The target was an NADPH-dependent FMN reductase from Parachlamydiales, possibly a single domain of the full protein. The site spanned exposed strand residues and the loops and helices around them, and the binder was a 112-residue nanobody.

Target sequence: MNSKPLIILGSSRKDGHTAKAIDTITGTSPLPFVDLSSLNMTYFDYDFENRADDFIPLMEKVVEHNPLILATPVYWYTMSAVMKTFLDRWSDLLTFRKDLGKKLKGKDLYLITSFGTSMPKGFEEPFIQTADYMGMHFRGCFYFYSGKDPDLMKENERRVKEFKALLKKNGVLSS

Starting nanobody: EVQLVESGGGLVQAGGSLRLSCVASGITDSGSPMAWYRQPPGNERDWVATINSFGITYADSVKGRFTVSRDNAKNTLYLQMNSLEPEDTATYYCWDNLDLIWGQGTLVTVSS

Folding the sequences together gives this model.
């Protein structure tokens, strides 16, 4: 089974805590990724007047990858605004680009997040339901503590091992 | 088929300067955000700078010392590195955000 993973980073900071969370999983062998904050990608438009922005060219590449790993910080108990904008634009894949939406069926979806205080309740639910609606399989979330409590920082080691084991079990990482 | 090829790396003494180049082939779309990353020996790949339609941003560790520029006619991205420090020793990579590709890297070694 040959995987072709892609990380989709929805953070306003390119060297921030979520990027560090990714680094703990990939180590010295980075995976392909896209930085959503660098794109010209606007809010969902009911009249599709933004169809020429970066979203569609991005999705033409994204559908060539499996699994998809969404990476976002926890902001106000949920995903970042840029990640939410990205997911809202998936409505384009149900309307004028149904051909791309169909290519998401059967793909695995993973989540990487960073949090600085407490674990958010219900954080995964929007991703689970989005995956289900698009015919994808939500496989799990890595929660990376980015705060200063040394006991919570130690728990990252367990979470890294568990998530890497999940990725290896599913053929995403080889060794 | 998009390819990125970095060049211009080498051995330089602290305080010196180098200019790196990233030549893109097969790119028909000049709007893709591009970035420089660097990977110190045995470490993770760190972001250095990004150029996109909104401008250029830099990592705090290189701000004021490194400058990104782009020559669209030659499909080339540049990284001018001044006031180099031993901590800048790394393999430098070019990244194309929409085409989802890395270059092969060019090694910069800064000696004291």

Residues are numbered sequentially along each chain, not by an antibody scheme. Every structure and outcome here was computed, not measured.

At the start, the nanobody's CDR3 lay across the target's strand residues F33 to D35 and reached the helix carrying L58 and K61. CDR1 and CDR2 met the target's S38 to N40 loop, while the framework touched its K14, D15 and residues from D23 to F33. A script chose the mutations, and this design was the first running best.

The first step was L98T, and the predicted binding call was a large loss. In CDR3, L98 had rested against the target's L39, D54 and L58, but the threonine variant could not be placed reliably. Threonine is shorter and more polar, so it probably covered the two target leucines poorly.

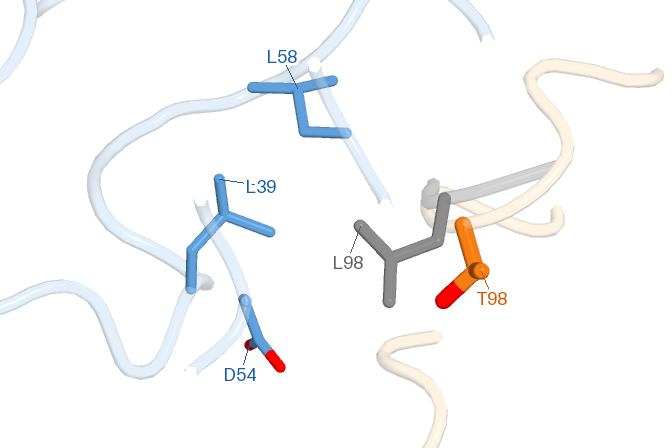
L98T laid onto the earlier pose near target L39, D54 and L58, with the old side chain gray, the new one orange and target residues blue. Dashes in these pictures mark polar contacts in a single prediction; the description keeps to bonds found in a majority of the models.

With P33Q, the nanobody was predicted to bind far less strongly than the running best. The CDR1 proline had sat against the target's S38 and L39, and glutamine left no dependable pose. A longer side chain may not have fitted so close to that loop.

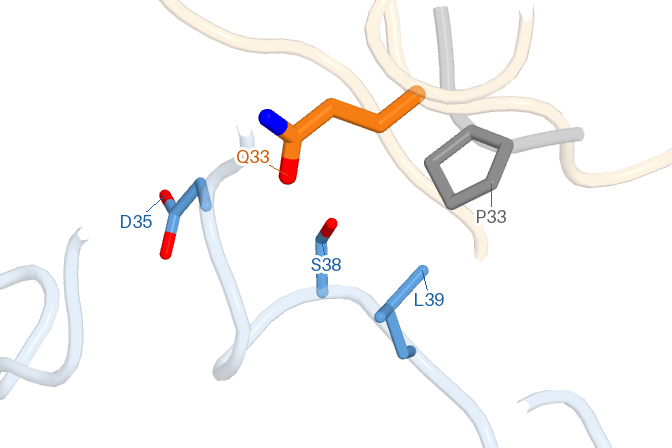
P33Q beside target D35, S38 and L39.

W95Y left modelled target engagement about the same. The CDR3 tryptophan had touched the target's P32 and F33. Tyrosine gave up P32, kept F33 and added a hydrogen bond to its backbone. Elsewhere, binder L98 gained target P57 and binder P33 lost target L39. Either aromatic ring seemed to serve, and W95 stayed.

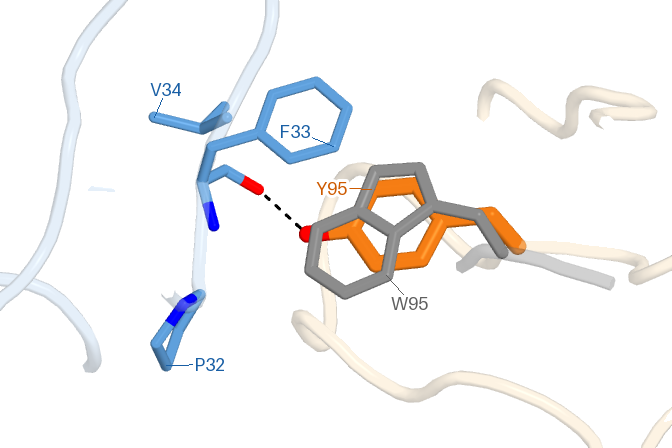
W95Y beside target P32, F33 and V34.

The call for N52K+L98F+L100R was a large predicted loss. In CDR2, N52 had hydrogen-bonded to the backbone of target S38. In CDR3, L98 had covered the target's L39 and L58, and L100 had met its L6, V34 and K61. No convincing pose emerged. Arginine would plausibly be unwelcome among hydrophobic residues and beside a lysine, but the blame could not be assigned to one mutation.

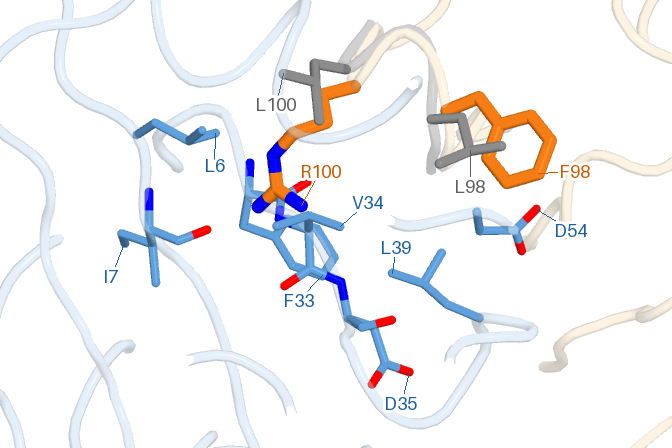
L100R and L98F laid onto the earlier pose near target L6, V34, L39 and D54.

The L100I variant was expected to bind more strongly and became the running best. Isoleucine kept leucine's contacts with target L6, V34 and K61 and added H65, although binder W95 lost target P32. The two side chains are equal in size and similarly greasy, so branching closer to the backbone probably suited the shape of this patch.

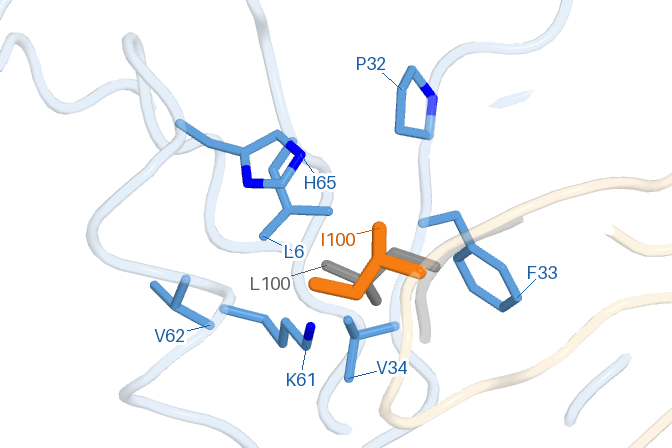
L100I among target L6, V34, K61, V62 and H65.

N52H sharply reduced computed engagement. Asparagine had supplied a hydrogen bond to the target's S38 backbone, and with histidine the complex had no reliable pose. The bulkier ring may have been hard to accommodate in CDR2 as the loop then stood.

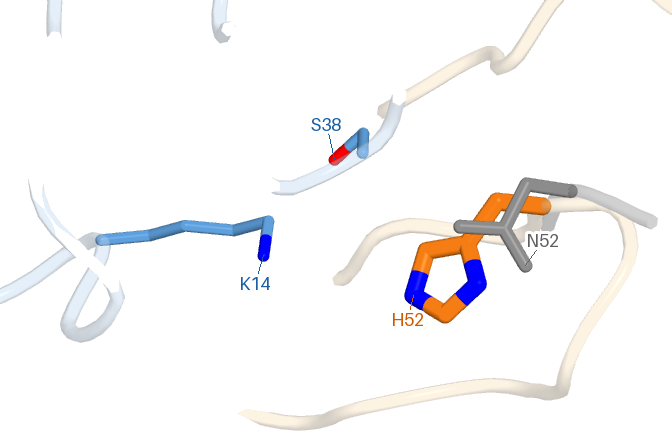
N52H near target K14 and S38.

G31N+P33A+N52H also drew the call of a large predicted loss. G31 in CDR1 had made no steady contact, while P33 and N52 had both engaged the target's loop at S38. Again the nanobody could not be placed with confidence. Since N52H had done as much alone, this step said little about the CDR1 mutations.

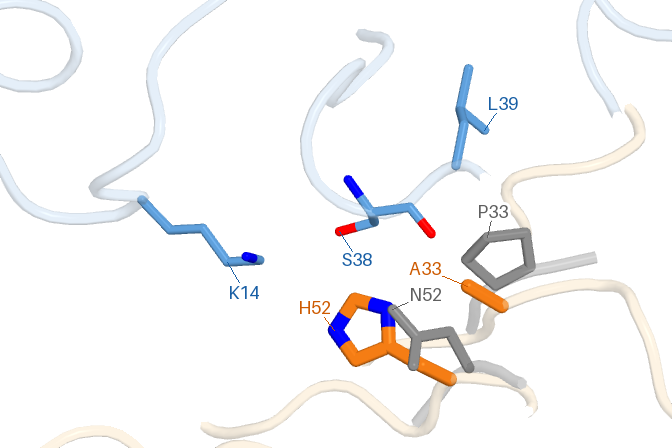
N52H and P33A laid onto the earlier pose near target K14, S38 and L39.

The N52F+F54G+I100L variant was predicted to bind less strongly than the running best. F52 leaned on target S38 without the old hydrogen bond, G54 lost phenylalanine's contact with target N40, and L100 no longer reached target H65. The framework contacts shifted too, with binder K63 coming near the like-charged target K14. Undoing L100I probably contributed, though the CDR2 mutations could not be judged separately.

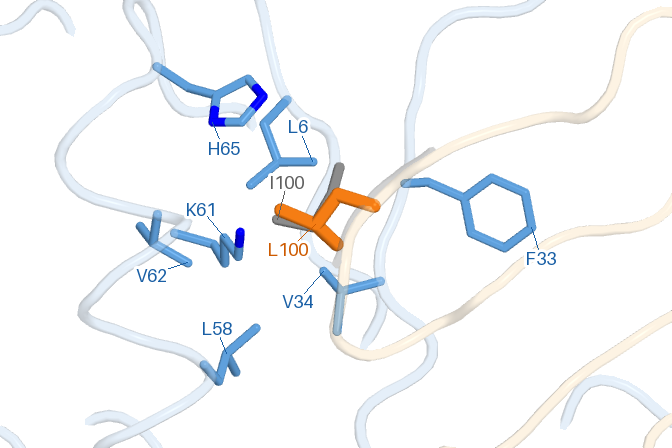
I100L among target L6, V34, K61 and H65.

Modelled engagement fell steeply with P33F. Proline's fit against target S38 and L39 gave way to an uncertain pose. Both polar glutamine and hydrophobic phenylalanine had now fared badly here, which suggested that size mattered more than polarity.

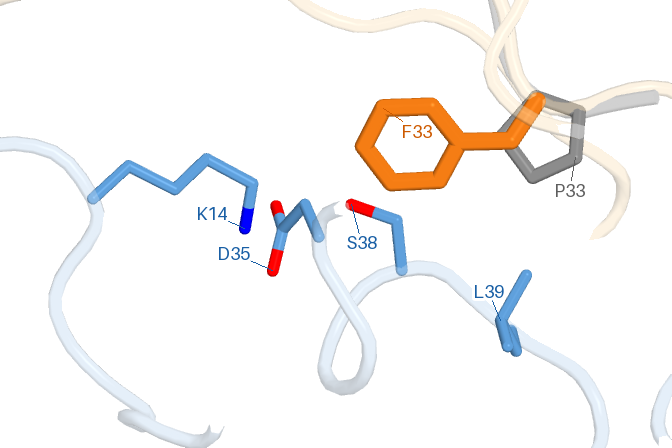
P33F laid onto the earlier pose near target K14, D35, S38 and L39.

For D99T, the predicted call was a large loss. In the running best, this CDR3 aspartate formed a salt bridge with target K61, and the threonine variant had no trustworthy pose. Losing the negative charge was a likely cause, though the shape of the loop may also have changed.

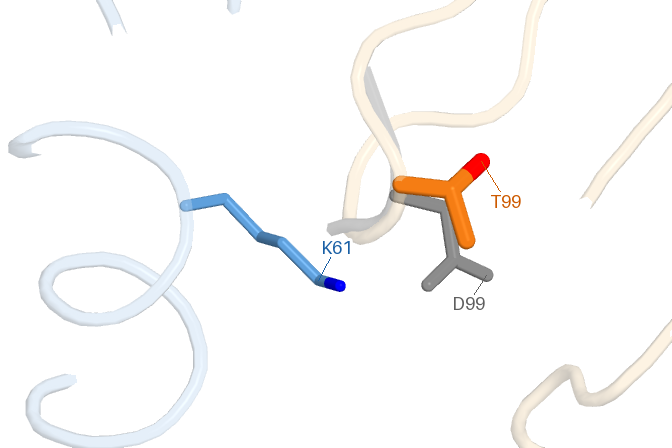
D99T beside target K61.

With D29N+G31N+P33A, the nanobody was expected to bind more strongly, and all three mutations entered the running best. The contacts did not explain the gain. N29 only grazed target P57, N31 made no steady contact, and A33 kept target S38 but lost L39. Binder N52 also lost its hydrogen bond to target S38, and binder N97 its contact with target V34. No single mutation could take the credit, but alanine was evidently tolerated at position 33.

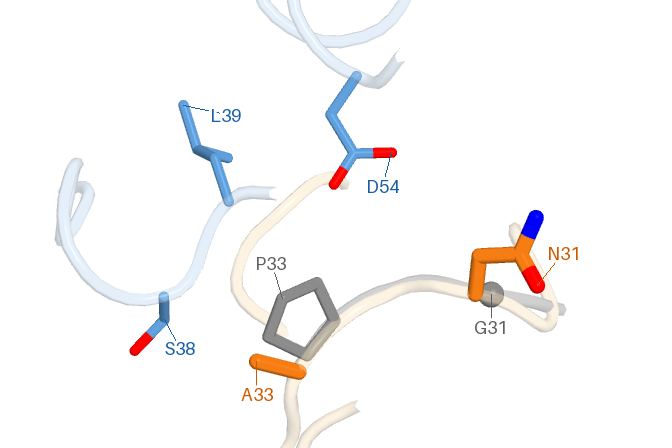
P33A and G31N near target S38, L39 and D54.

N29S+T50R+N52D reduced predicted engagement. S29 lost the faint touch on target P57. In CDR2, T50 had rested on target K14, whereas R50 formed a salt bridge with target D35 and came close to the positive R13. D52 traded a light touch on target S38 for a salt bridge with R13, and binder W47 lost target K14. The new ion pairs may not have repaid the repulsion and lost packing.

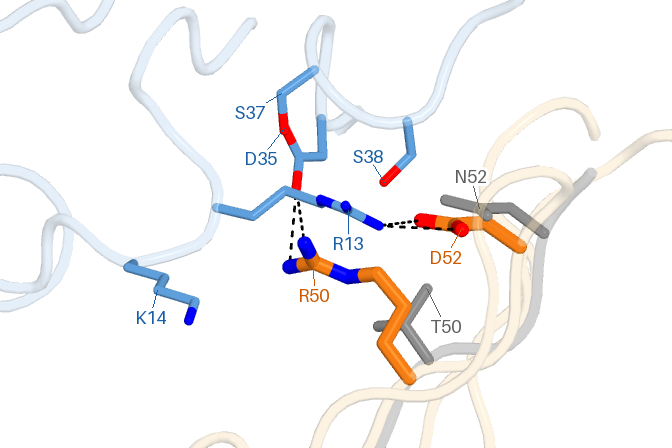
T50R and N52D near target R13, K14, D35 and S38.

The computed call for N29F+A33Y+D99W was a large loss. N29 and D99 had by then only brushed the target's P57 and K61, respectively, while A33 sat against its S38. With bulky aromatics at all three positions, no credible pose remained. Tyrosine fitted the pattern of crowding at position 33, but the other mutations could also have contributed.

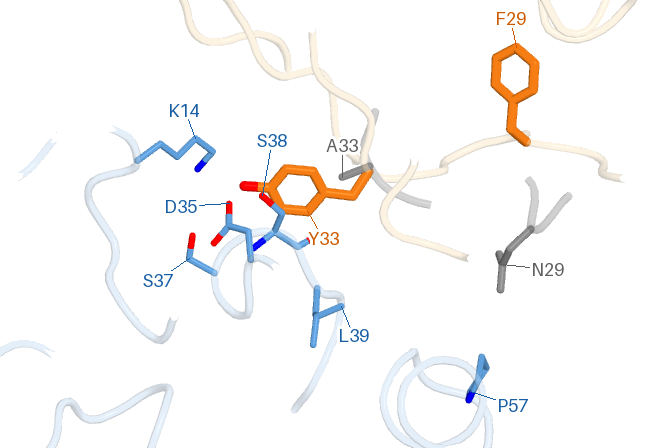
A33Y and N29F laid onto the earlier pose near target D35, S38, L39 and P57.

The N52H+S53G+F54G variant was predicted to bind far more strongly and became the running best. N52 had only skimmed target S38, but H52 lay against S38 and L39 and hydrogen-bonded to N40. Neither glycine made steady contact, and little was given up, since S53 had made none and F54 had by then only grazed target L39. Binder N97 gained a hydrogen bond to the target's S38 backbone and binder I100 reached target P32, while binder Y37 lost target F33.

Histidine had fared very badly at position 52 before, so its surroundings appeared to matter. The glycines may have given it room and flexibility, although CDR1 had also changed in the meantime.

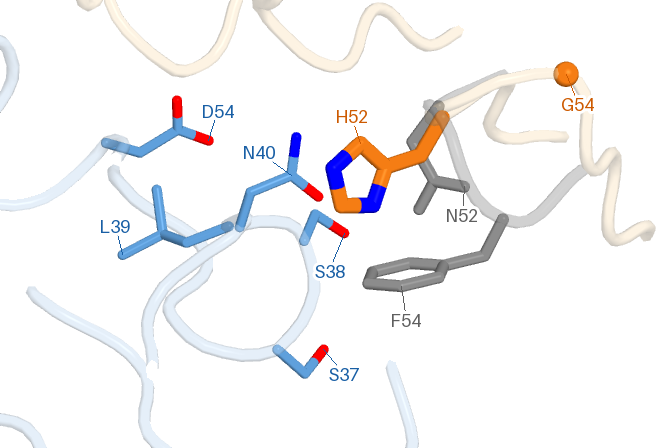
N52H and F54G near target S38, L39 and N40.

A33M greatly reduced modelled engagement. Methionine still touched target S38, as alanine had, but its neighbors rearranged. Binder H52 swapped its hydrogen bond to target N40 for one to the S38 backbone, binder T50 lost target K14, and binder W95 lost its bond to the target's F33 backbone. Regained contacts with target P32 and F33 did not compensate. The longer side chain probably nudged the surrounding interface out of place.

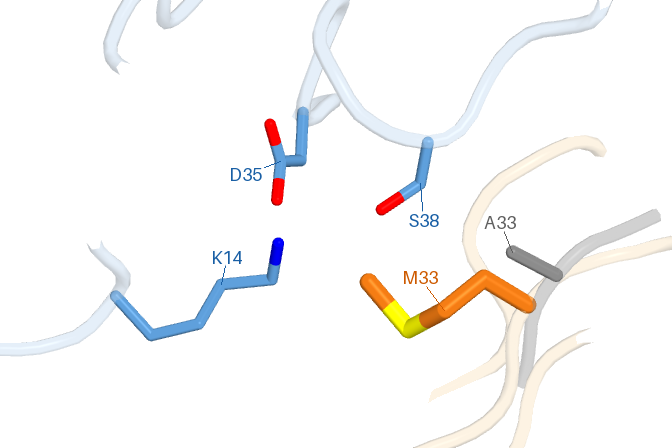
A33M beside target K14, D35 and S38.

The overall best design carried D29N+G31N+P33A+N52H+S53G+F54G+L100I. It had a confidently modelled interface and was predicted to bind far better than the start.

Final nanobody: EVQLVESGGGLVQAGGSLRLSCVASGITNSNSAMAWYRQPPGNERDWVATIHGGGITYADSVKGRFTVSRDNAKNTLYLQMNSLEPEDTATYYCWDNLDIIWGQGTLVTVSS

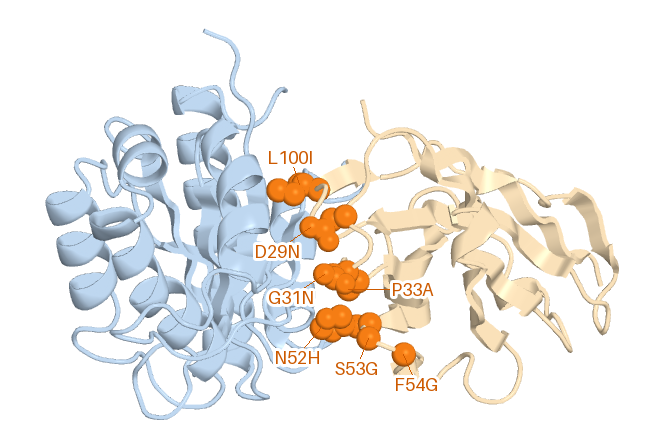
The final complex, with the target pale blue, the binder pale orange and side chains that differ from the start shown as orange spheres.

For this target, the predictions favored an interface centered on CDR3: an aromatic at binder position 95 against target F33, leucine at 98 against target L58, and isoleucine at 100 on the patch around target L6, V34 and H65. Binder N97, which was never varied, hydrogen-bonded to the target backbone at D35 and S38. Aspartate at 99 was worth keeping, although its salt bridge faded in later models. Unchanged framework residues, including W47 against target K14 and D15, extended the interface.

At the target's S38 to N40 loop, the predictions favored a small residue at binder position 33, alanine or proline, and histidine at 52 when accompanied by glycines at 53 and 54 and the revised CDR1. They disfavored long or bulky side chains at 33, threonine at 98 or 99, histidine at 52 without those accompanying changes, and the combinations that put new charges at 50, 52 or 100, even when salt bridges formed.